# Minibinder variants against ribosomal silencing factor RsfS

The target is ribosomal silencing factor RsfS from Thermoleophilaceae.

Target sequence: MTPRELPKATGAPARPEAPAGDAASPTSRGEQLAERIARIALEKKAEDVLILDLRSLVGFTDFFVLASGRSDRQARAVAEAVREQLKAAGVVPARVEGERDARWILLDYLDCVVHVFTPEAREYYRLEHLWAEAPVRRFD

Starting minibinder: MASDKEVDEFLEEFEKIVEQGPEAVNDELFEIAADFMKQLSIENLKWMITKLTKMAVENPDVRDWVKNVIKAAAKRIKEVMKQQ

Predicted complex (target, then binder):
Amino acid sequence: MTPRELPKATGAPARPEAPAGDAASPTSRGEQLAERIARIALEKKAEDVLILDLRSLVGFTDFFVLASGRSDRQARAVAEAVREQLKAAGVVPARVEGERDARWILLDYLDCVVHVFTPEAREYYRLEHLWAEAPVRRFD
Amino acid sequence: MASDKEVDEFLEEFEKIVEQGPEAVNDELFEIAADFMKQLSIENLKWMITKLTKMAVENPDVRDWVKNVIKAAAKRIKEVMKQQ
């Protein structure tokens, strides 16, 4: 009976084995953070929320969280909710871009990056298509 | 190690060149970027990948070239992690 090991894409080896069912979580810190961010975005009624798992394509353990607001004001509100709720948990972004005009807001949390778009920007850039092979997890 | 300011300045100038299109990107520019990566922390390599991703989607005519720069940065991250 083995504790579950973290996956290779999060730095964990790929093996089954030994002790107990309360073993360490296989979910990386980046994956857990991305999931929390996606849920905050949904609570703020963001649309087209998804997580791109880039670990297998670019060779490091990173996630992109994509979300759309219906307007620049909603996109800004979504990004603010993410920042404030994560700040309450002691997590702040290393870098922030794009908040002024809010067409494409970027919050860099190191182990994952949040991209909040207006609908026009989301469709124009099609960021999720750059990494078409990446596993995608949708939050609807 | 390059400072956060030096990283941001490099990426700003790099982006201006990328925006000029296929005639401006070449093997020499690639080598300059690869040499710069040797001075970067893992944190700043990840930031560079994030900014390069934005450049690739904003500049589709050089997308594949920029994706190769991203792959070089990712390879550098693996190299640094191996040495740690």
């Amino acid at each position: 009976m083995t504790p579950r090991e973290l996956p290779k894409a999060t730095g964990a080896p790929a093996r089954p084995e030994a002790p107990a069912g309360d073993a360490a979580s296989p979910t990386s810190r980046g994956e857990q953070l991305a999931e929390r961010i996606a849920r905050i975005a949904l609570e703020k009624k963001a649309e087209d929320v998804l997580i791109l798992d880039l670990r297998s394509l670019v060779g490091f353990t990173d996630f992109f969280v994509l979300a759309s607001g219906r307007s620049d004001r909603q996109a800004r509100a979504v990004a603010e909710a993410v920042r404030e709720q994560l700040k309450a948990a002691g997590v702040v972004p290393a870098r922030v871009e794009g908040e002024r005009d809010a067409r494409w807001i970027l919050l860099d949390y190191l182990d994952c990056v949040v991209h909040v778009f207006t609908p026009e920007a989301r469709e124009y850039y099609r960021l999720e298509h750059l990494w078409a092979e990446a596993p995608v997890r949708r939050f609807d | 190690m390059a400072s956060d300011k030096e990283v941001d300045e490099f990426l700003e100038e790099f982006e201006k060149i990328v925006e000029q299109g296929p005639e401006a990107v070449n093997d020499e520019l690639f080598e300059i970027a690869a040499d710069f990566m040797k001075q970067l922390s893992i944190e700043n390599l990840k930031w560079m990948i994030t900014k390069l991703t934005k450049m690739a989607v904003e500049n589709p005519d050089v997308r594949d070239w920029v994706k190769n720069v991203i792959k070089a940065a990712a390879k550098r991250i693996k190299e640094v992690m191996k040495q740690q």

All structures and outcomes here are computed, with each mutation's effect inferred from a predicted complex rather than measured.

## 1. K67W

Binder Lys67, in helix 4, lies against target Leu130 and Trp131 and hydrogen-bonds to the Leu130 backbone. With K67W, the predicted association with the target deteriorates. The variant cannot be placed reliably, so its contacts are unknown. A rigid indole may fit poorly where a flexible chain reaches a backbone carbonyl. The starting design remains the incumbent.

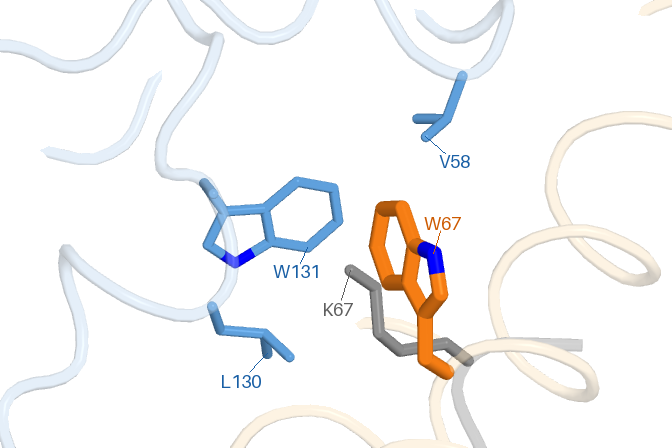
K67W near target Val58, Leu130 and Trp131, with the old side chain gray, the new one orange and target residues blue. Dashes in these pictures mark polar contacts in a single prediction; only those that persist from model to model count as bonds in the text.

## 2. K78Y

Further along helix 4, binder Lys78 rests on Gly59 in a target loop. With K78Y, the binder is predicted to hold the target less firmly. No dependable binding geometry emerges. The ring may be awkward against the loop backbone, or the lost positive charge may matter. Lys78 stays.

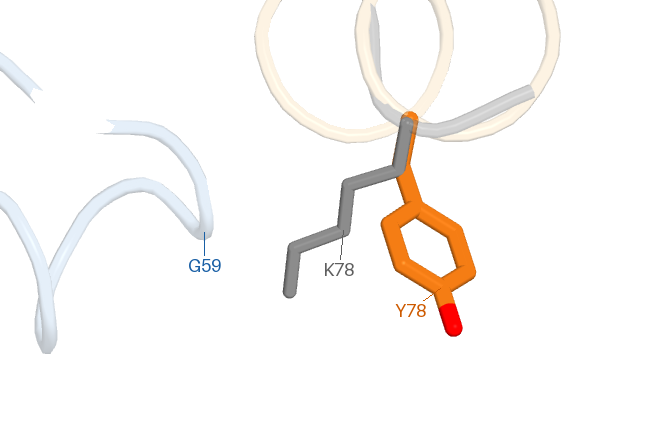
K78Y beside target Gly59.

## 3. A74M/K78Y

This variant pairs tyrosine in place of binder Lys78, the Gly59 contact, with methionine in place of Ala74, which touches target Val58. The modelled grip of the A74M/K78Y variant loosens. Its placement is again uncertain. K78Y already loses alone, so all that can be said of A74M is that it fails to rescue it. Neither is kept.

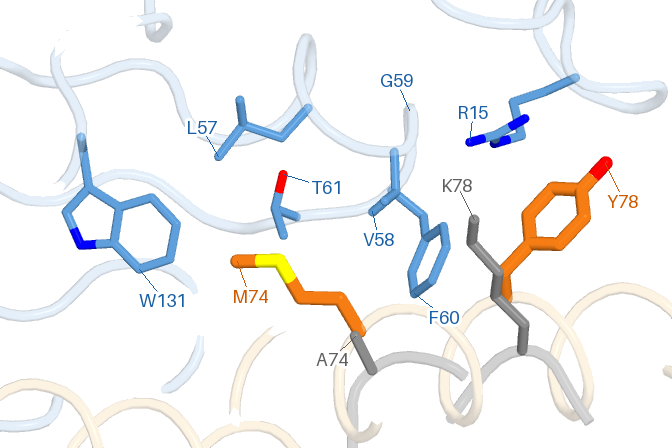
A74M/K78Y with target Val58, Gly59, Phe60 and surrounding residues.

## 4. M81K

Binder Met81, near the end of helix 4, has no lasting contact with the target. As a variant of the incumbent, M81K is predicted to be a stronger binder. Lys81 makes no lasting contact either. Elsewhere, binder Lys54 gains a salt bridge to target Glu97, while Lys46 loses its bridge to target Asp62 and Lys78 leaves target Gly59. These exchanges do not clearly explain the gain, though a positive charge may suit a site bearing acidic groups. M81K becomes the incumbent.

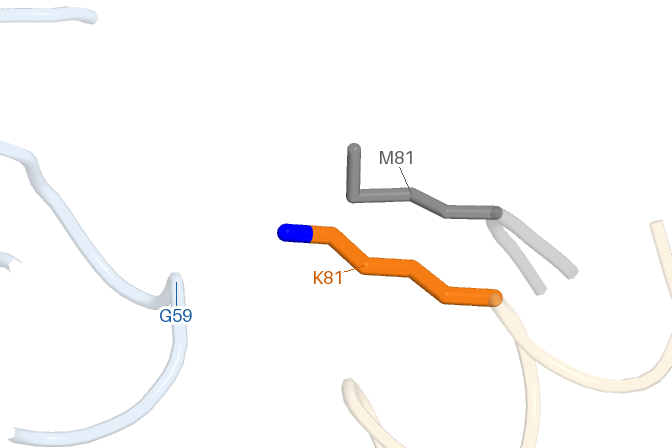
M81K near target Gly59.

## 5. K81R

Arginine replaces the new binder Lys81, which sits clear of the target. The binder bearing K81R is expected to stick about as well as the incumbent. Arg81 only grazes target Gly59 and Phe60, suggesting that the shared charge matters more than the side chain's shape. Lys81 is retained.

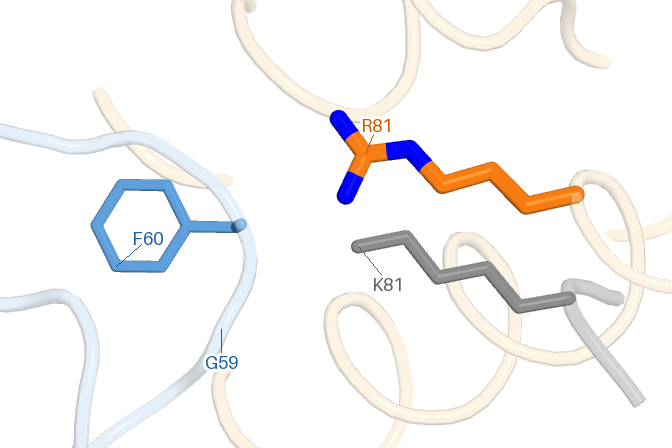
K81R beside target Gly59 and Phe60.

## 6. V57T/E58Q

In helix 3, binder Val57 nestles among target Trp104, Tyr125, Leu127 and Leu130, and its neighbor Glu58 leans on Tyr125. By the model's reckoning, V57T/E58Q is a weaker binder than the incumbent. The binder repositions, and Thr57 loses Trp104 while keeping the other partners. Gln58 still meets Tyr125. A hydroxyl in a hydrophobic pocket is a plausible cost, but the lost charge at 58 could also contribute. Both mutations are dropped.

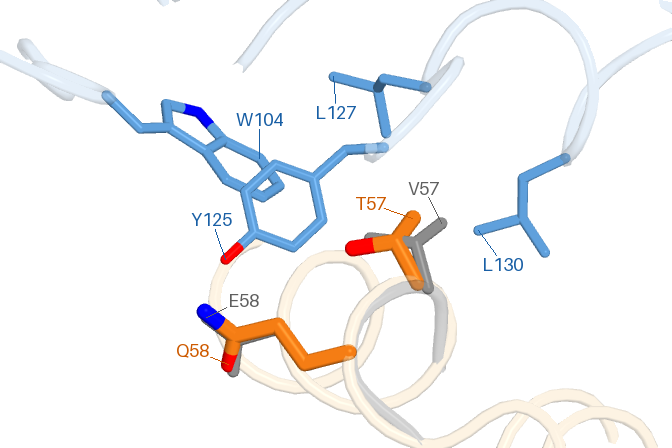
V57T/E58Q with target Trp104, Tyr125, Leu127 and Leu130, the old binder laid onto the new pose.

## 7. K51N

Binder Lys51, in helix 3, lies along target Glu97 and forms a salt bridge with it. With K51N, the computed association weakens. Asn51 scarcely reaches Glu97, and binder Thr53 loses touch with target Leu130. Asparagine is short and neutral, so it probably lacks both the reach and the charge this acidic strand residue calls for. Lys51 stays.

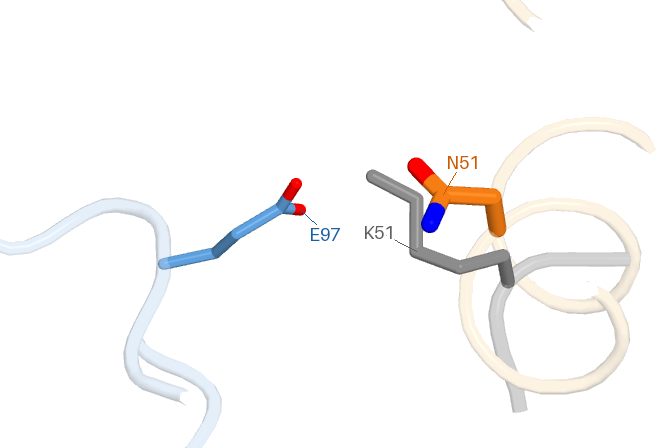
K51N opposite target Glu97.

## 8. K81E

This mutation reverses the charge of binder Lys81, which has no regular target partner. With K81E, the binder is predicted to hold the target less firmly. Glu81 also stays clear of the target, and the bridge from binder Lys54 to target Glu97 disappears. Lysine beats both methionine and glutamate here and ties with arginine, which points to a longer-range preference for positive charge. The incumbent keeps Lys81.

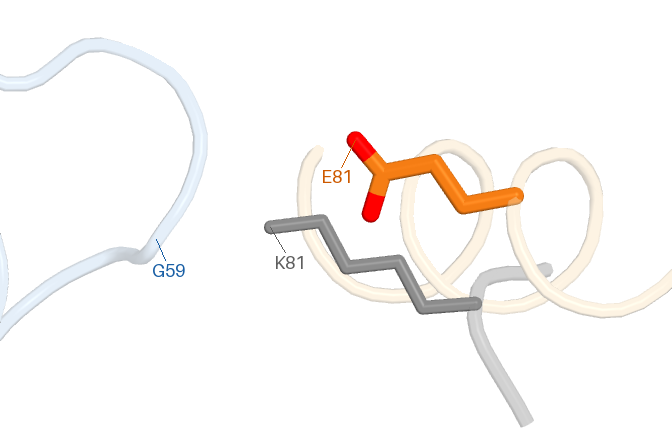
K81E near target Gly59.

## 9. T53S

Binder Thr53, in helix 3, presses against target Phe64 and Leu130. The predicted grip of the T53S variant tightens greatly. The binder settles into a new position, with Ser53 hydrogen-bonded to target Trp131. Binder Thr50 gives up target Leu106, and the bridge from Lys54 to target Glu97 is lost. Removing the threonine methyl probably lets the helix seat better while keeping a hydroxyl available to the indole NH. T53S joins M81K in the incumbent.

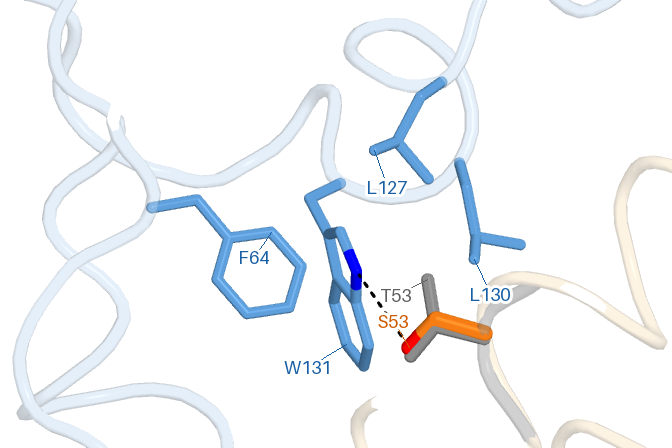
T53S with target Phe64, Leu127, Leu130 and Trp131, the old binder laid onto the new pose.

## 10. V57I

Isoleucine adds a carbon to binder Val57, in the pocket formed by target Trp104, Tyr125, Leu127 and Leu130. As a variant of the incumbent, V57I is predicted to be a far weaker binder. The model finds no trustworthy arrangement for the complex. Because the side chain is still hydrophobic and branched, the likely problem is size: valine may already fill the pocket. Val57 stays.

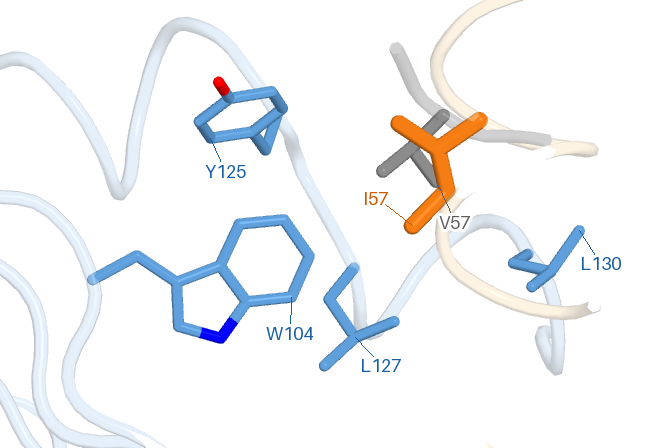
V57I among target Trp104, Tyr125, Leu127 and Leu130.

## 11. F36G

Binder Phe36, in helix 2, lies outside the interface. The binder bearing F36G is expected to stick about as well as the incumbent. Gly36 does not engage the target either. Glycine generally destabilizes helices, however, so an unchanged binding prediction is no assurance about the fold. Phe36 is retained.

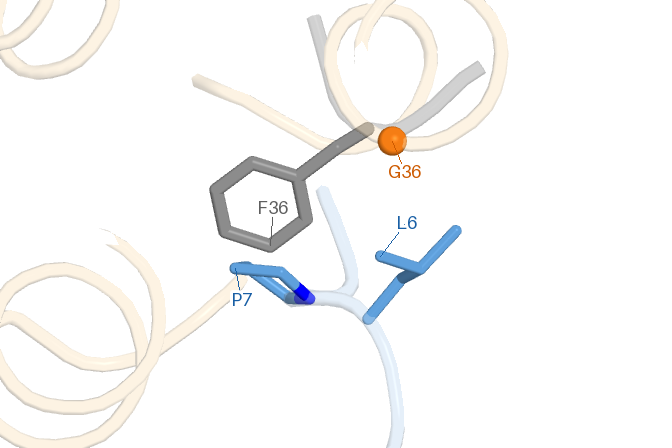
F36G with target Leu6 and Pro7.

## 12. S53K

Lysine replaces binder Ser53, the hydrogen-bond partner of target Trp131. By the model's reckoning, S53K is a much weaker binder than the incumbent. It has no reliable placement. A long, charged chain probably cannot fit this largely hydrophobic spot, consistent with serine outperforming even the modestly larger threonine. Ser53 stays.

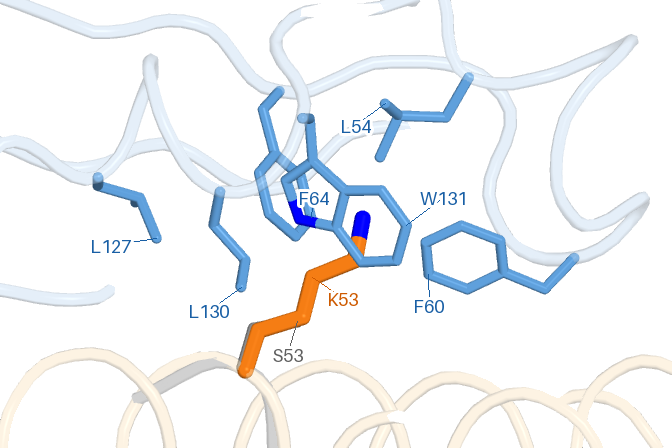
S53K with target Phe64, Leu130, Trp131 and their neighbors, the variant laid onto the earlier design's pose.

## 13. E28D/S41A

Binder Glu28, in helix 2, just brushes target Arg4, while Ser41, in a loop, has no persistent target contact. With E28D/S41A, the predicted association seems to hold. Neither new residue engages the target. The binder moves, its Ala74 picks up target Gly59, and its Ser53 loses the hydrogen bond to target Trp131. That this costs nothing overall hints that serine's small size matters alongside its bond. The incumbent is unchanged.

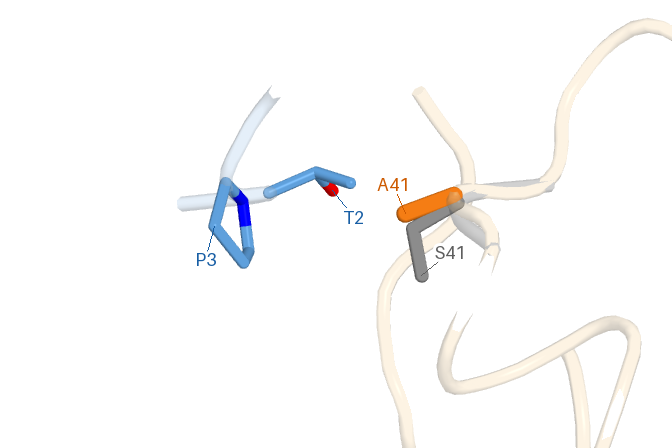
S41A with target Thr2 and Pro3, the old binder laid onto the new pose.

## 14. L40I/E43P

Binder Leu40 sits in the loop before helix 3, free of the target, and Glu43, at the start of that helix, rests on target Leu110. With L40I/E43P, the binder is predicted to hold the target more firmly. Ile40 remains uninvolved and Pro43 only skims Leu110, so new contacts do not explain the gain. Proline often suits a helix's first turn, and removing an acid near target Asp111 may help, but neither mutation is tested alone. Both enter the incumbent.

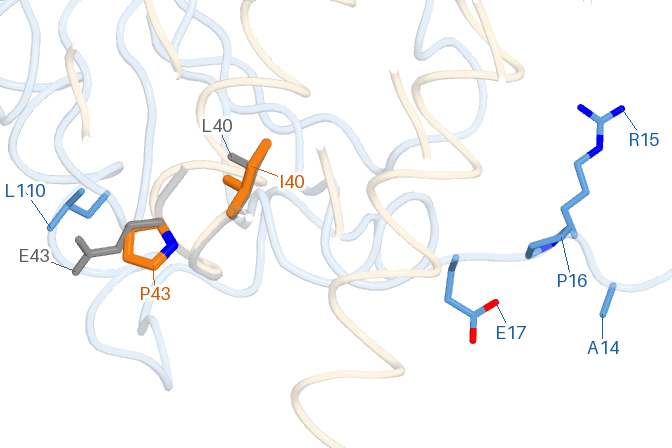
L40I/E43P with target Leu110 and the stretch from Ala14 to Glu17.

## 15. N44M

Binder Asn44, early in helix 3, hydrogen-bonds to target Arg95. The modelled grip of the N44M variant loosens. Met44 lies against Arg95 without that bond, and binder Asp8 loses its salt bridge to the same arginine. Binder Lys46 and Ser53 also lose their contact with target Phe60 and bond to Trp131, respectively, although Lys67 regains its bond to the target Leu130 backbone. Arg95 appears to need polar partners, which nonpolar contact cannot replace. Asn44 stays.

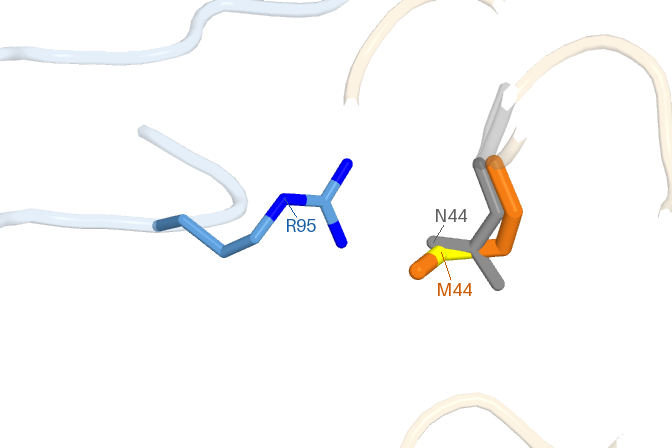
N44M against target Arg95.

## 16. E12D

Binder Glu12, in helix 1, has no stable target contact. As a variant of the incumbent, E12D is predicted to be an equally effective binder. Asp12 keeps the charge and likewise stays off the target, which probably explains the tie. Glu12 is retained.

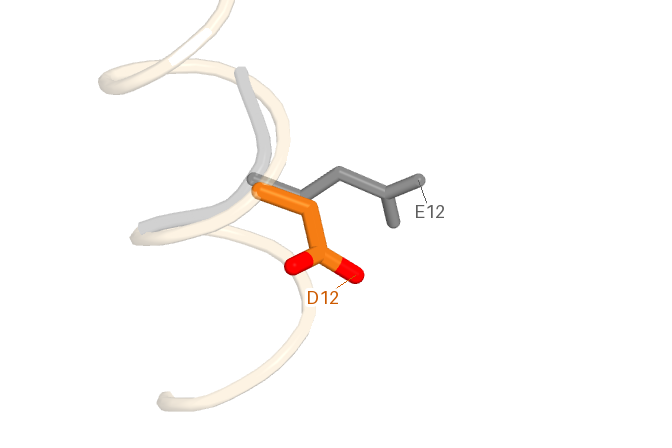
E12D, with no target residue close enough to draw.

## 17. A24G/R63K

Binder Ala24 lies in a loop outside the interface, and Arg63, in helix 4, leans on target Leu130. The binder bearing A24G/R63K is expected to stick about as well as the incumbent. Gly24 stays uninvolved and Lys63 keeps the Leu130 contact, suggesting that either basic residue's hydrocarbon stem can cover the leucine. Neither mutation is carried forward.

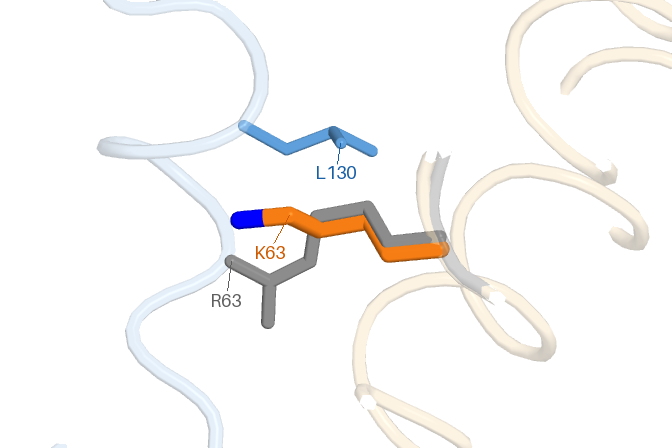
R63K against target Leu130.

## 18. K54Y

Binder Lys54, in helix 3, stretches across target Trp104 and Leu106. By the model's reckoning, K54Y is a far weaker binder than the incumbent. Tyr54 keeps those partners, adds target Phe117, Tyr125 and Leu127, and hydrogen-bonds to target His115. But the binder is displaced: although its Lys67 gains target Trp131, Ser53 loses its bond to that residue and Val57 loses target Trp104. The ring probably wedges into the site at the expense of its neighbors' fit, and it also removes a positive charge near target Glu97. Lys54 stays.

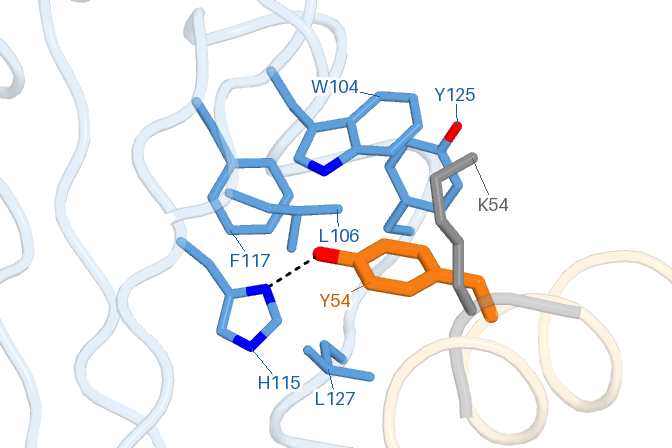
K54Y with target Trp104, Leu106, His115, Phe117, Tyr125 and Leu127.

## The final design

The best design overall is L40I/E43P/T53S/M81K. It is predicted to bind far better than the starting design, with a confidently modelled interface.

Final sequence: MASDKEVDEFLEEFEKIVEQGPEAVNDELFEIAADFMKQISIPNLKWMITKLSKMAVENPDVRDWVKNVIKAAAKRIKEVKKQQ

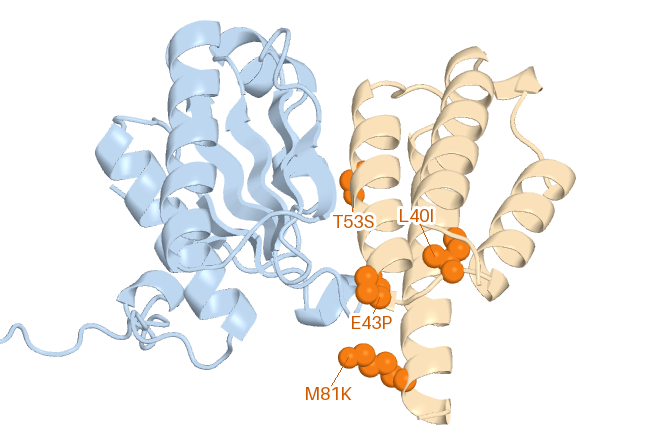
The final complex, with the target pale blue, the binder pale orange and side chains that differ from the start as orange spheres.

## What RsfS wants from a binder

The predictions favor a closely fitted helix 3 with small side chains at its tightest points. Binder position 53 does best as serine, beside target Trp131, and position 57 as valine, among target Trp104, Tyr125, Leu127 and Leu130. Binder Trp47 spans target Arg95, Glu97, Leu106 and Asp108, and Thr50 meets target Phe64 and Val113, though neither position is varied here.

Around this core, the predictions favor complementary polar groups: binder Lys51 for target Glu97, and Asn44 for target Arg95. The final model also has salt bridges from binder Asp8 to target Arg95 and from binder Lys46 to target Asp62. Flexible Lys54 covers target Trp104 and Leu106. Binder Ile40 and Pro43 are supported only as a pair.

Helix 4 covers target Leu130, Trp131 and the Val58 to Phe60 segment. The predictions favor lysine at binder positions 67 and 78, lysine or arginine at 63, and a positive charge at 81, where lysine touches target Phe60 in the final model.

The changes to avoid are extra bulk at binder positions 53 and 57, aromatic rings at 54, 67 and 78, an acid at 81, and loss of the polar partners for target Arg95 and Glu97. On this target, added contacts can come with weaker predicted binding when they disturb the seating of helix 3.